# Editing a minibinder against a Bet v I/Major latex protein domain

The binder covers a surface where a target helix runs beside a serine-bearing loop, with a strand and another loop at the edge. The target is a Bet v I/Major latex protein domain-containing protein from Saliceae, and the binder is a helical, 64-residue minibinder.

Target sequence: MDCLQENFFETPVHLFSGFAPRSRKVVETPIQCSTTAFYKFFKKQANFLPNVCGSVVQTIGLVDSNKSWVNTVGSRKVIEILSAESCRDTAEKFKYIVEAIDDRSRKITYKLLEGSLLQLYDNFTVTLQVTSASTAKWTIEYQKKKPTSEDPDFYLKLFPTINATVDIYLRSNDD

Starting binder and initial lead: MTNRTKAELAIVHVKFLAKRKIKPTEKQKKIMKKIYKLIEKYEKGKATEEDMKELAKLYKELIQ

The predicted pose of the binder on its target:
């Protein structure tokens, strides 16, 4: 078995390892609307995002045009997000699938299927949890394709604005 | 959606856009100057319903 003889020679495997550690970034901000209403917005009403948070979400559409806006595991969407260098004409387009839902913990996990981020990252997921402490917590998990690549901090920093605008919208509807 | 809600959303959006440090055009600078005066009135509790309607309108012009 030749691998045993190669082990003591040239380069320790860990110096150029193919392993890409999975990274995790979190942002969490308080909400004033009910936790159930905030969760329901993302579970059933994501089509309102462009009207509520248009500075971040320019469009959102169903990949499967004969499906409802109620998310189930396997629901797929295309979203256009305003980029750091763009005006409305240069928005970034992403396709994603709902990977997991836990209604008891008010948790939805989305997995990126297509988009510019996949040039830099593998297994890119986003998880919303609306906590019992009345916060909206967004978690991004990913693996860098190259260890020298930047983290996706620009996208993490969009969620406070999403939280604030959705919260304002839902509070105005909670008469 | 009421004009008040539209204006409150616009305030969040304008502050977000300002953080991105993208150079505004001269037209955008003029619109932003008017918006910030209305934000100041809003934050002091002095904005009228007409002010909120104008703020929402100016925001739409800003992002076009």
């Amino acid at each position: 078995m030749d691998c045993l003889q190669e082990n003591f020679f040239e380069t320790p495997v860990h110096l150029f390892s193919g392993f890409a550690p999975r990274s995790r970034k979190v942002v969490e901000t308080p909400i004033q609307c009910s936790t159930t209403a905030f969760y329901k917005f993302f579970k059933k009403q994501a089509n309102f995002l462009p009207n509520v948070c248009g500075s971040v979400v320019q469009t959102i559409g169903l990949v499967d045009s004969n499906k409802s806006w109620v998310n189930t595991v396997g629901s797929r969407k295309v979203i256009e997000i305003l980029s750091a260098e763009s005006c409305r004409d240069t928005a970034e387009k992403f396709k994603y699938i709902v990977e997991a839902i836990d209604d008891r913990s008010r948790k939805i996990t989305y997995k990126l299927l297509e988009g510019s981020l996949l040039q830099l990252y593998d297994n890119f997921t986003v998880t919303l949890q609306v906590t019992s402490a009345s916060t909206a917590k967004w978690t991004i998990e990913y693996q860098k394709k190259k260890p020298t690549s930047e983290d996706p901090d620009f996208y993490l920093k969009l969620f406070p604005t999403i939280n604030a605008t959705v919260d304002i919208y839902l509070r105005s509807n909670d008469d | 959606m009421t004009n008040r809600t539209k204006a409150e959303l616009a305030i969040v959006h304008v502050k977000f856009l300002a953080k991105r440090k993208i150079k505004p055009t001269e037209k955008q600078k003029k619109i932003m100057k008017k918006i910030y005066k209305l934000i100041e009135k809003y934050e002091k509790g002095k904005a009228t319903e007409e002010d909120m309607k104008e703020l929402a309108k100016l925001y739409k012009e800003l992002i076009q």

All structures and binding outcomes here are computed, not measured. Each candidate edits the current lead, the best design so far. Residues belong to the binder unless marked as the target's.

## Candidate 1

Could T5S cost the binder some of its grip?

Prediction: Yes, the grip loosens greatly. T5, in helix 1, rests against target S172; with serine, the binder cannot be placed reliably. Serine keeps the hydroxyl, so threonine's methyl group probably matters. The edit is dropped.

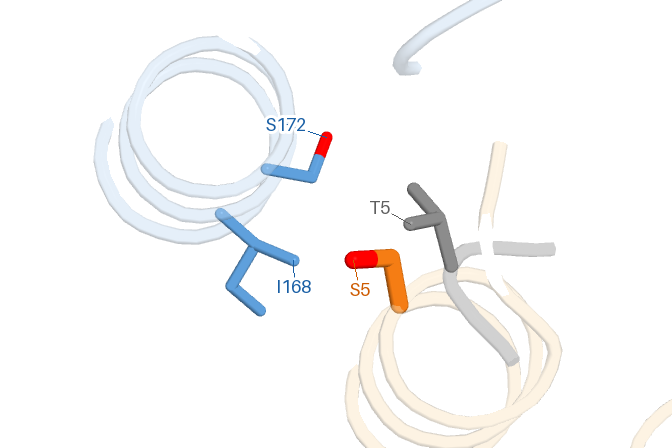
T5S near target I168 and S172, with the old side chain gray, the new orange and target residues blue. Dashes in these pictures mark polar contacts in a single prediction; the text goes by what most predictions agree on, which may be fewer bonds.

## Candidate 2

With F16M, would you expect a stronger or weaker binder?

Prediction: Much weaker. F16, in helix 1, bridges the target's loop (S55, V56) and helix (L158, T161). Methionine leaves the binding position uncertain, suggesting that a flexible hydrophobic chain cannot replace the broad ring. F16 stays.

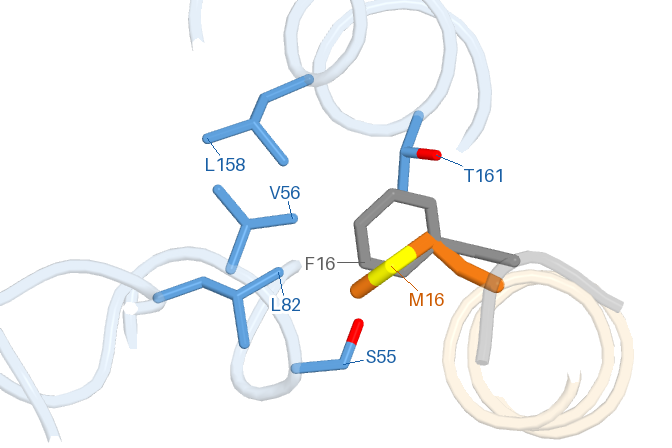
F16M near target S55, V56, L158 and T161.

## Candidate 3

Does H13D make this a better or a worse binder?

Prediction: A far worse binder. H13, in helix 1, contacts target C53, S55 and T165 and hydrogen-bonds to the target backbone at G54 and S55. Aspartate touches and bonds only to target S55, and may suffer because it cannot donate hydrogen bonds. H13 stays.

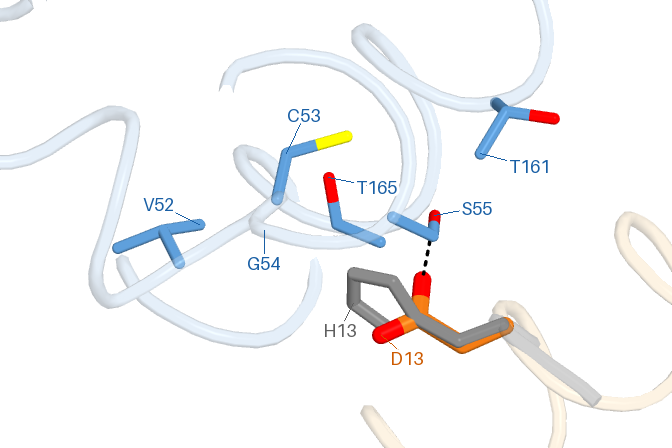
H13D near target C53, G54, S55 and T165.

## Candidate 4

Is R20V with I63V bad news for binding?

Prediction: No, neither good nor bad. In helix 1, R20 contacts target L82 and hydrogen-bonds to the backbone of target S83; valine merely grazes the former. In helix 3, I63V removes a faint contact with target R88. H13 gains a backbone bond to target V52, which might compensate. Neither edit is kept.

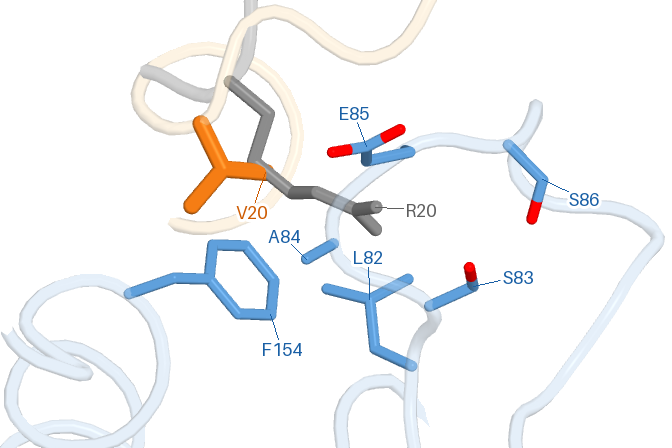
R20V near target L82, S83 and F154.

## Candidate 5

How would F16N with L17A change the interaction?

Prediction: They would weaken it greatly. Both original helix 1 residues lie against target S55, and F16 also reaches the target helix. No dependable complex remains. Lost hydrophobic bulk is a plausible cause, though the edits' effects cannot be separated. Both are discarded.

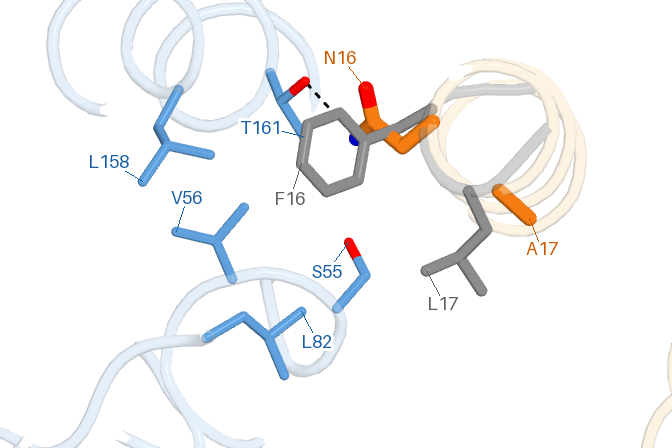
F16N and L17A near target S55, V56 and L158.

## Candidate 6

Could L9K with R20P loosen the binder's grip?

Prediction: Yes, severely. L9 normally meets target T165 and I168, and R20 meets target L82 and S83, but this candidate has no clear placement. Lysine puts charge into a nonpolar contact and proline may distort helix 1; either could be responsible. The current lead stands.

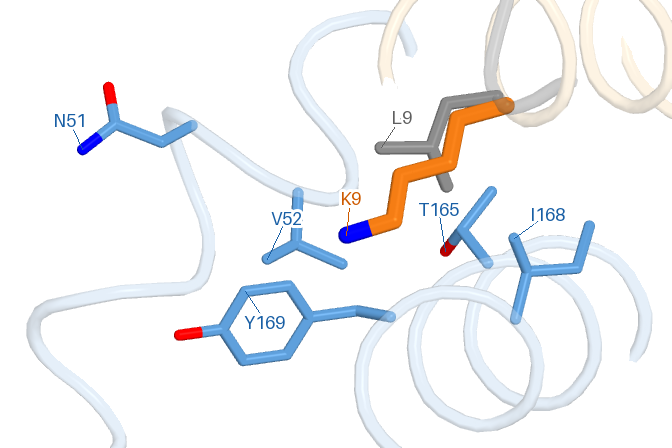
L9K, laid onto the earlier design's pose, near target T165 and I168.

## Candidate 7

If H13D and I63V were made, would the binder be stronger or weaker?

Prediction: Weaker. Aspartate again reduces histidine's contacts to target S55 alone, while V63 loses the light touch on target R88. H13D, unfavorable by itself, is the likelier cause. The contacts do not explain why the pair fares less badly. Neither is kept.

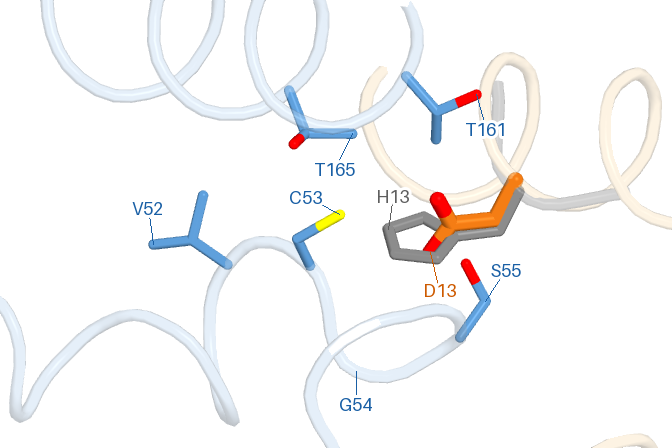
H13D near target V52, G54 and S55.

## Candidate 8

Would you judge the binder better or worse with M1V and L17M?

Prediction: Far worse. M1, in the opening loop, leans on target Y169, and L17 on target S55. The edited binder's position is unresolved. Valine may be too short to reach the tyrosine, but this pair does not isolate that effect. Both are dropped.

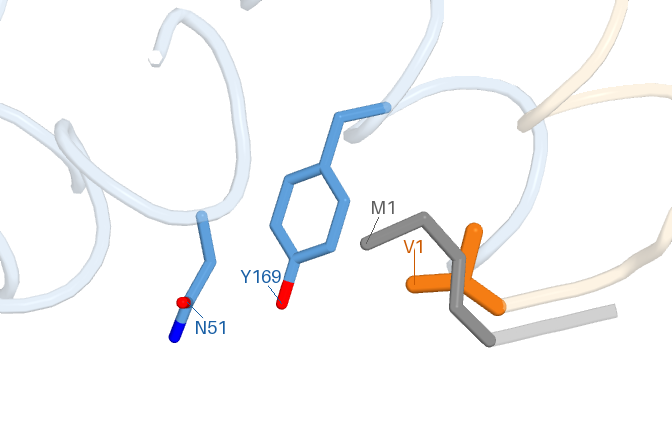
M1V near target N51 and Y169.

## Candidate 9

Are H13V and I63Y together bad news for binding?

Prediction: Yes, very bad news. Valine cannot reproduce histidine's hydrogen bonds to target G54 and S55, and tyrosine adds bulk where I63 brushes target R88. Either might explain why no trustworthy complex emerges. The current lead stays.

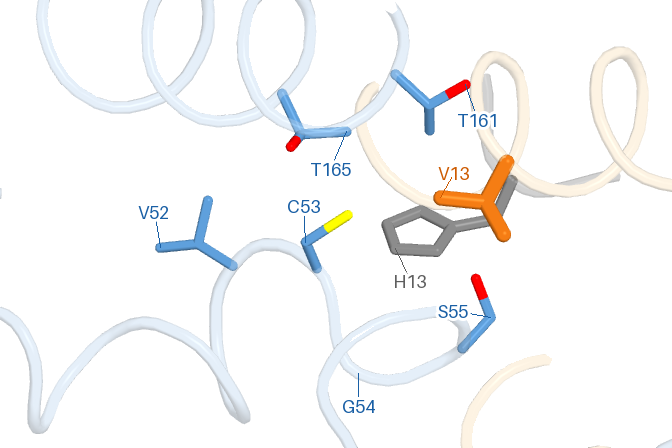
H13V near target G54, S55 and T165.

## Candidate 10

How would F16A change the interaction?

Prediction: It would weaken it sharply. Alanine removes the ring that sits among target S55, V56, L158 and T161, and the binder finds no convincing position. With the methionine and asparagine results, this suggests a need for aromatic bulk. F16 is retained.

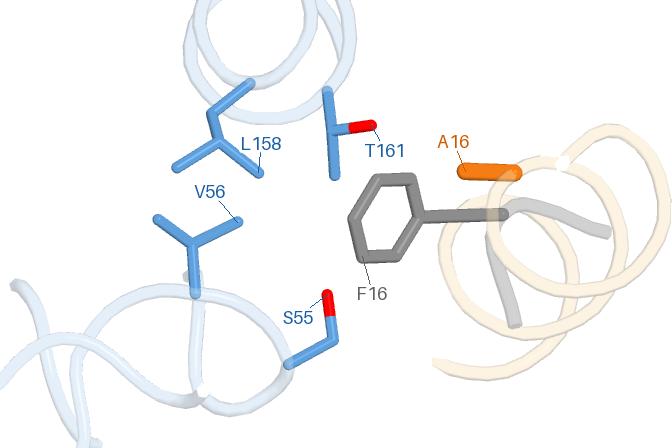
F16A near target S55, V56, L158 and T161.

## Candidate 11

Could V12I cost the binder some of its hold?

Prediction: Yes, a great deal. V12, in helix 1, sits against target T165; with isoleucine, the docking becomes uncertain. The space may be too snug for an extra carbon. V12 stays.

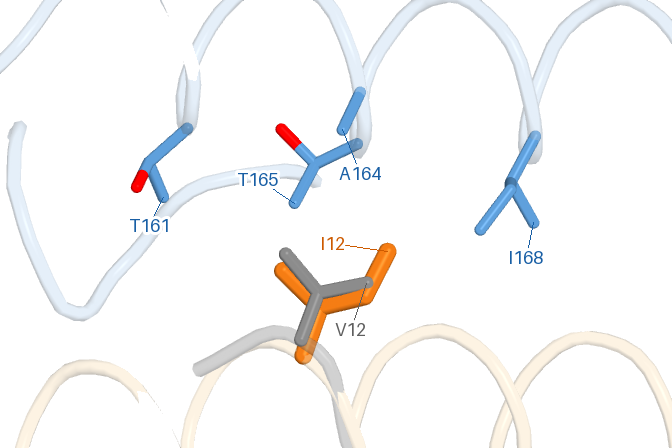
V12I near target T161, A164, T165 and I168.

## Candidate 12

Would I22F give a stronger or weaker binder?

Prediction: Weaker. Loop residue I22 skims target A84 and S86, whereas phenylalanine settles against target S86 and C87. That fuller contact does not explain the decline. The edit is dropped.

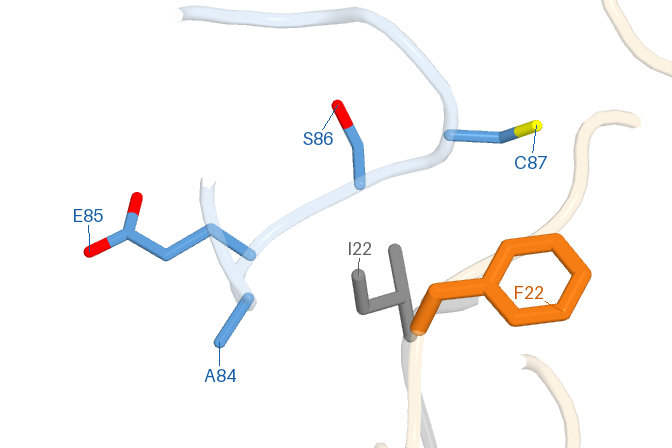
I22F near target A84, S86 and C87.

## Candidate 13

Does H13T turn this into a better or a worse binder?

Prediction: A much worse binder. Threonine only brushes target S55, probably being too short for histidine's backbone bonds. The binder moves: V12 leaves target T165, Y59 hydrogen-bonds to the backbone of target N51 and V52, and I63 meets target G54. The current lead stands.

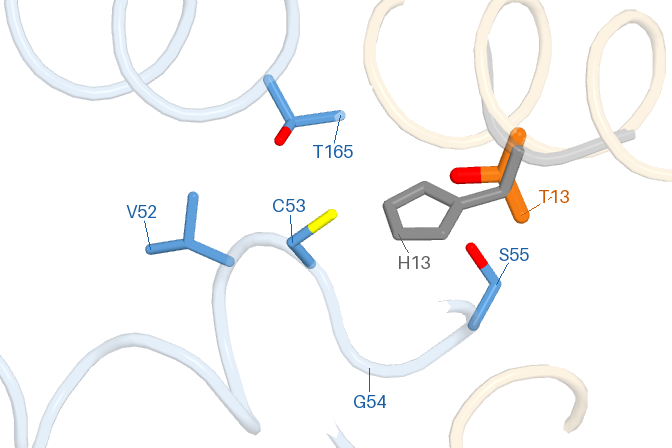
H13T near target G54, S55 and T165.

## Candidate 14

Is I63V alone bad news for binding?

Prediction: No, binding stays comparable. The shorter side chain gives up its marginal contact with target R88, and H13 loses its backbone bond to target G54, apparently at little cost. The edit is not carried forward.

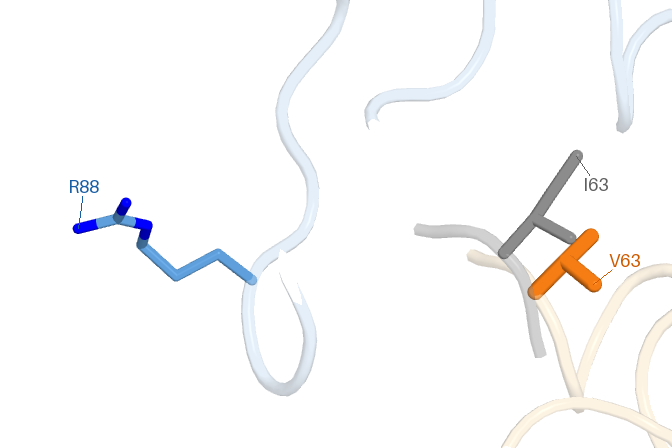
I63V near target R88.

## Candidate 15

How would H13N change the interaction?

Prediction: It would strengthen it. Asparagine loses target T165 but keeps histidine's loop contacts, adding hydrogen bonds to the target's V52 backbone and S55 side chain. Its neutral amide both donates and accepts, which probably suits this loop. R20 also gains backbone bonds to target S55 and L82, and I22 meets target L82. This candidate becomes the current lead.

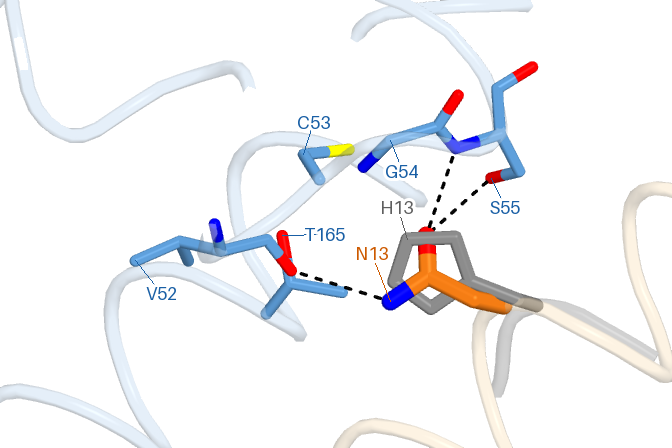
H13N near target V52, C53, G54 and S55.

## Candidate 16

Could L17M cost the binder some grip?

Prediction: No, the grip stays about as before. Methionine covers target S55 as leucine does, although R20 stops nestling against target L82. This tolerance hints that M1V drives the loss in candidate 8, albeit on a different lead. L17 stays.

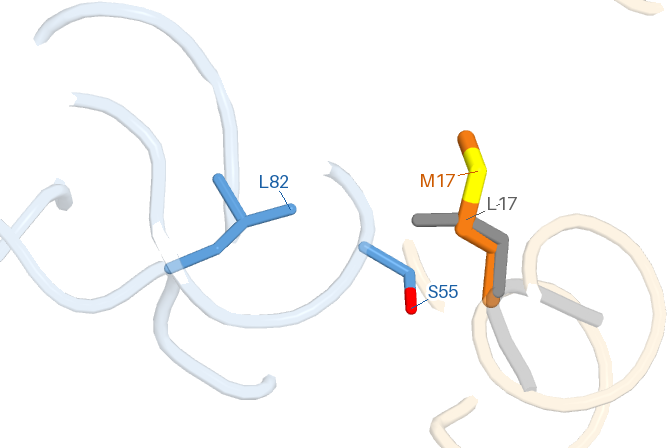
L17M near target S55 and L82.

## Candidate 17

With L9A and Y59F, would you call the binder stronger or weaker?

Prediction: Far weaker. Alanine scarcely reaches leucine's partners, target T165 and I168, and the binder changes position. Residue 59, in helix 3, grazes target G54 and S55 either way. L9A seems the likelier cause, but neither edit is isolated. Both are discarded.

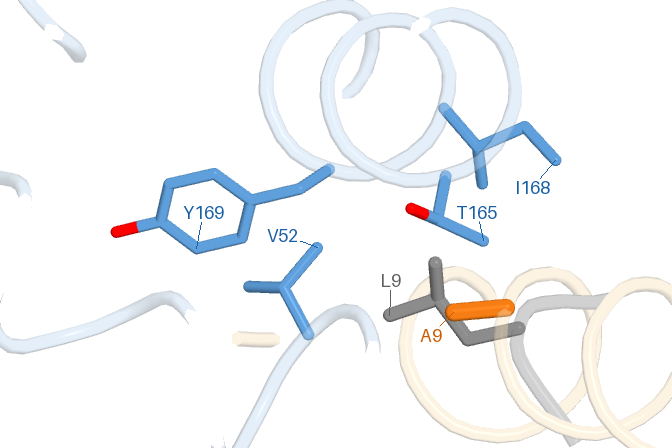
L9A near target T165, I168 and Y169.

## Candidate 18

Does N13Y make a better or a worse binder?

Prediction: A far worse binder. Asparagine bonds to target V52, G54 and S55, whereas tyrosine yields no reliable arrangement. Its large ring probably cannot fit against the loop as the amide does. N13 stays.

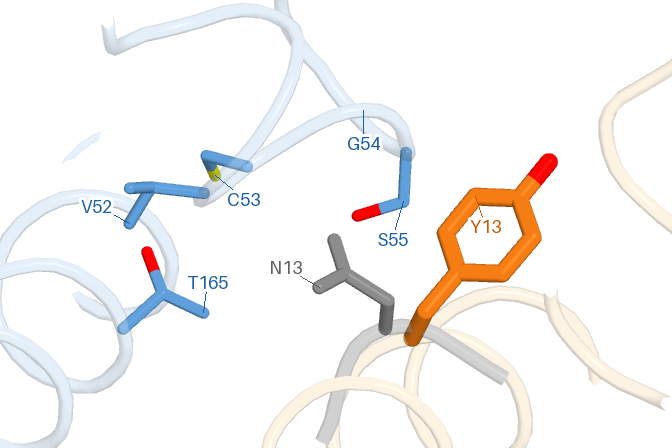
N13Y, laid onto the earlier design's pose, near target V52, G54 and S55.

## Candidate 19

Is K57D with I63M bad news for binding?

Prediction: No, it is good news. Both sit in helix 3. I63 makes no lasting target contact in the current lead, while the longer methionine reaches target G54. Residue 57 reverses charge but stays off the interface. The new contact may help, though neither edit can be credited alone. Both are kept.

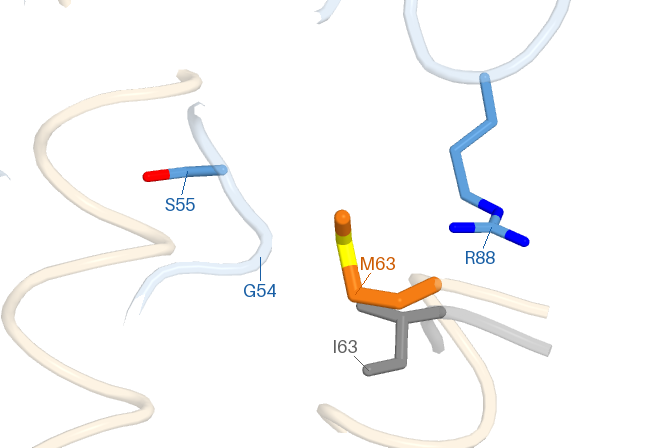
I63M near target G54, S55 and R88.

## The final design

Candidate 19 is the best overall. It carries H13N, K57D and I63M, has a confidently modelled interface, and is predicted to bind far better than the start.

Final sequence: MTNRTKAELAIVNVKFLAKRKIKPTEKQKKIMKKIYKLIEKYEKGKATEEDMKELADLYKELMQ

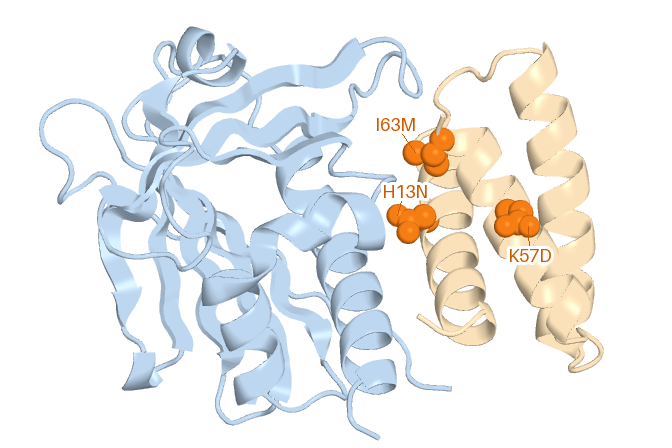
The final complex, with the target pale blue, the binder pale orange and the H13N, K57D and I63M side chains as orange spheres.

## What this target wants from a binder

The predictions favor an interface carried by helix 1. Position 13 does best with asparagine, a compact amide that hydrogen-bonds along the target's V52–S55 stretch. Position 16 prefers phenylalanine, bridging that loop and the target helix. Along that helix, the predictions favor keeping threonine at 5, a full-sized hydrophobic side chain at 9, the small valine at 12 and probably methionine at 1.

The edges appear more tolerant. Position 17 accepts leucine or methionine, and R20 supplies backbone hydrogen bonds but may be replaceable. Methionine at 63 is favored together with aspartate at 57.

The predictions argue against aspartate, beta-branched residues or tyrosine at 13, removing the ring at 16, enlarging 12, trimming 5 and placing phenylalanine at 22. On the less direct evidence of paired edits, they also disfavor a small or charged residue at 9 and proline at 20.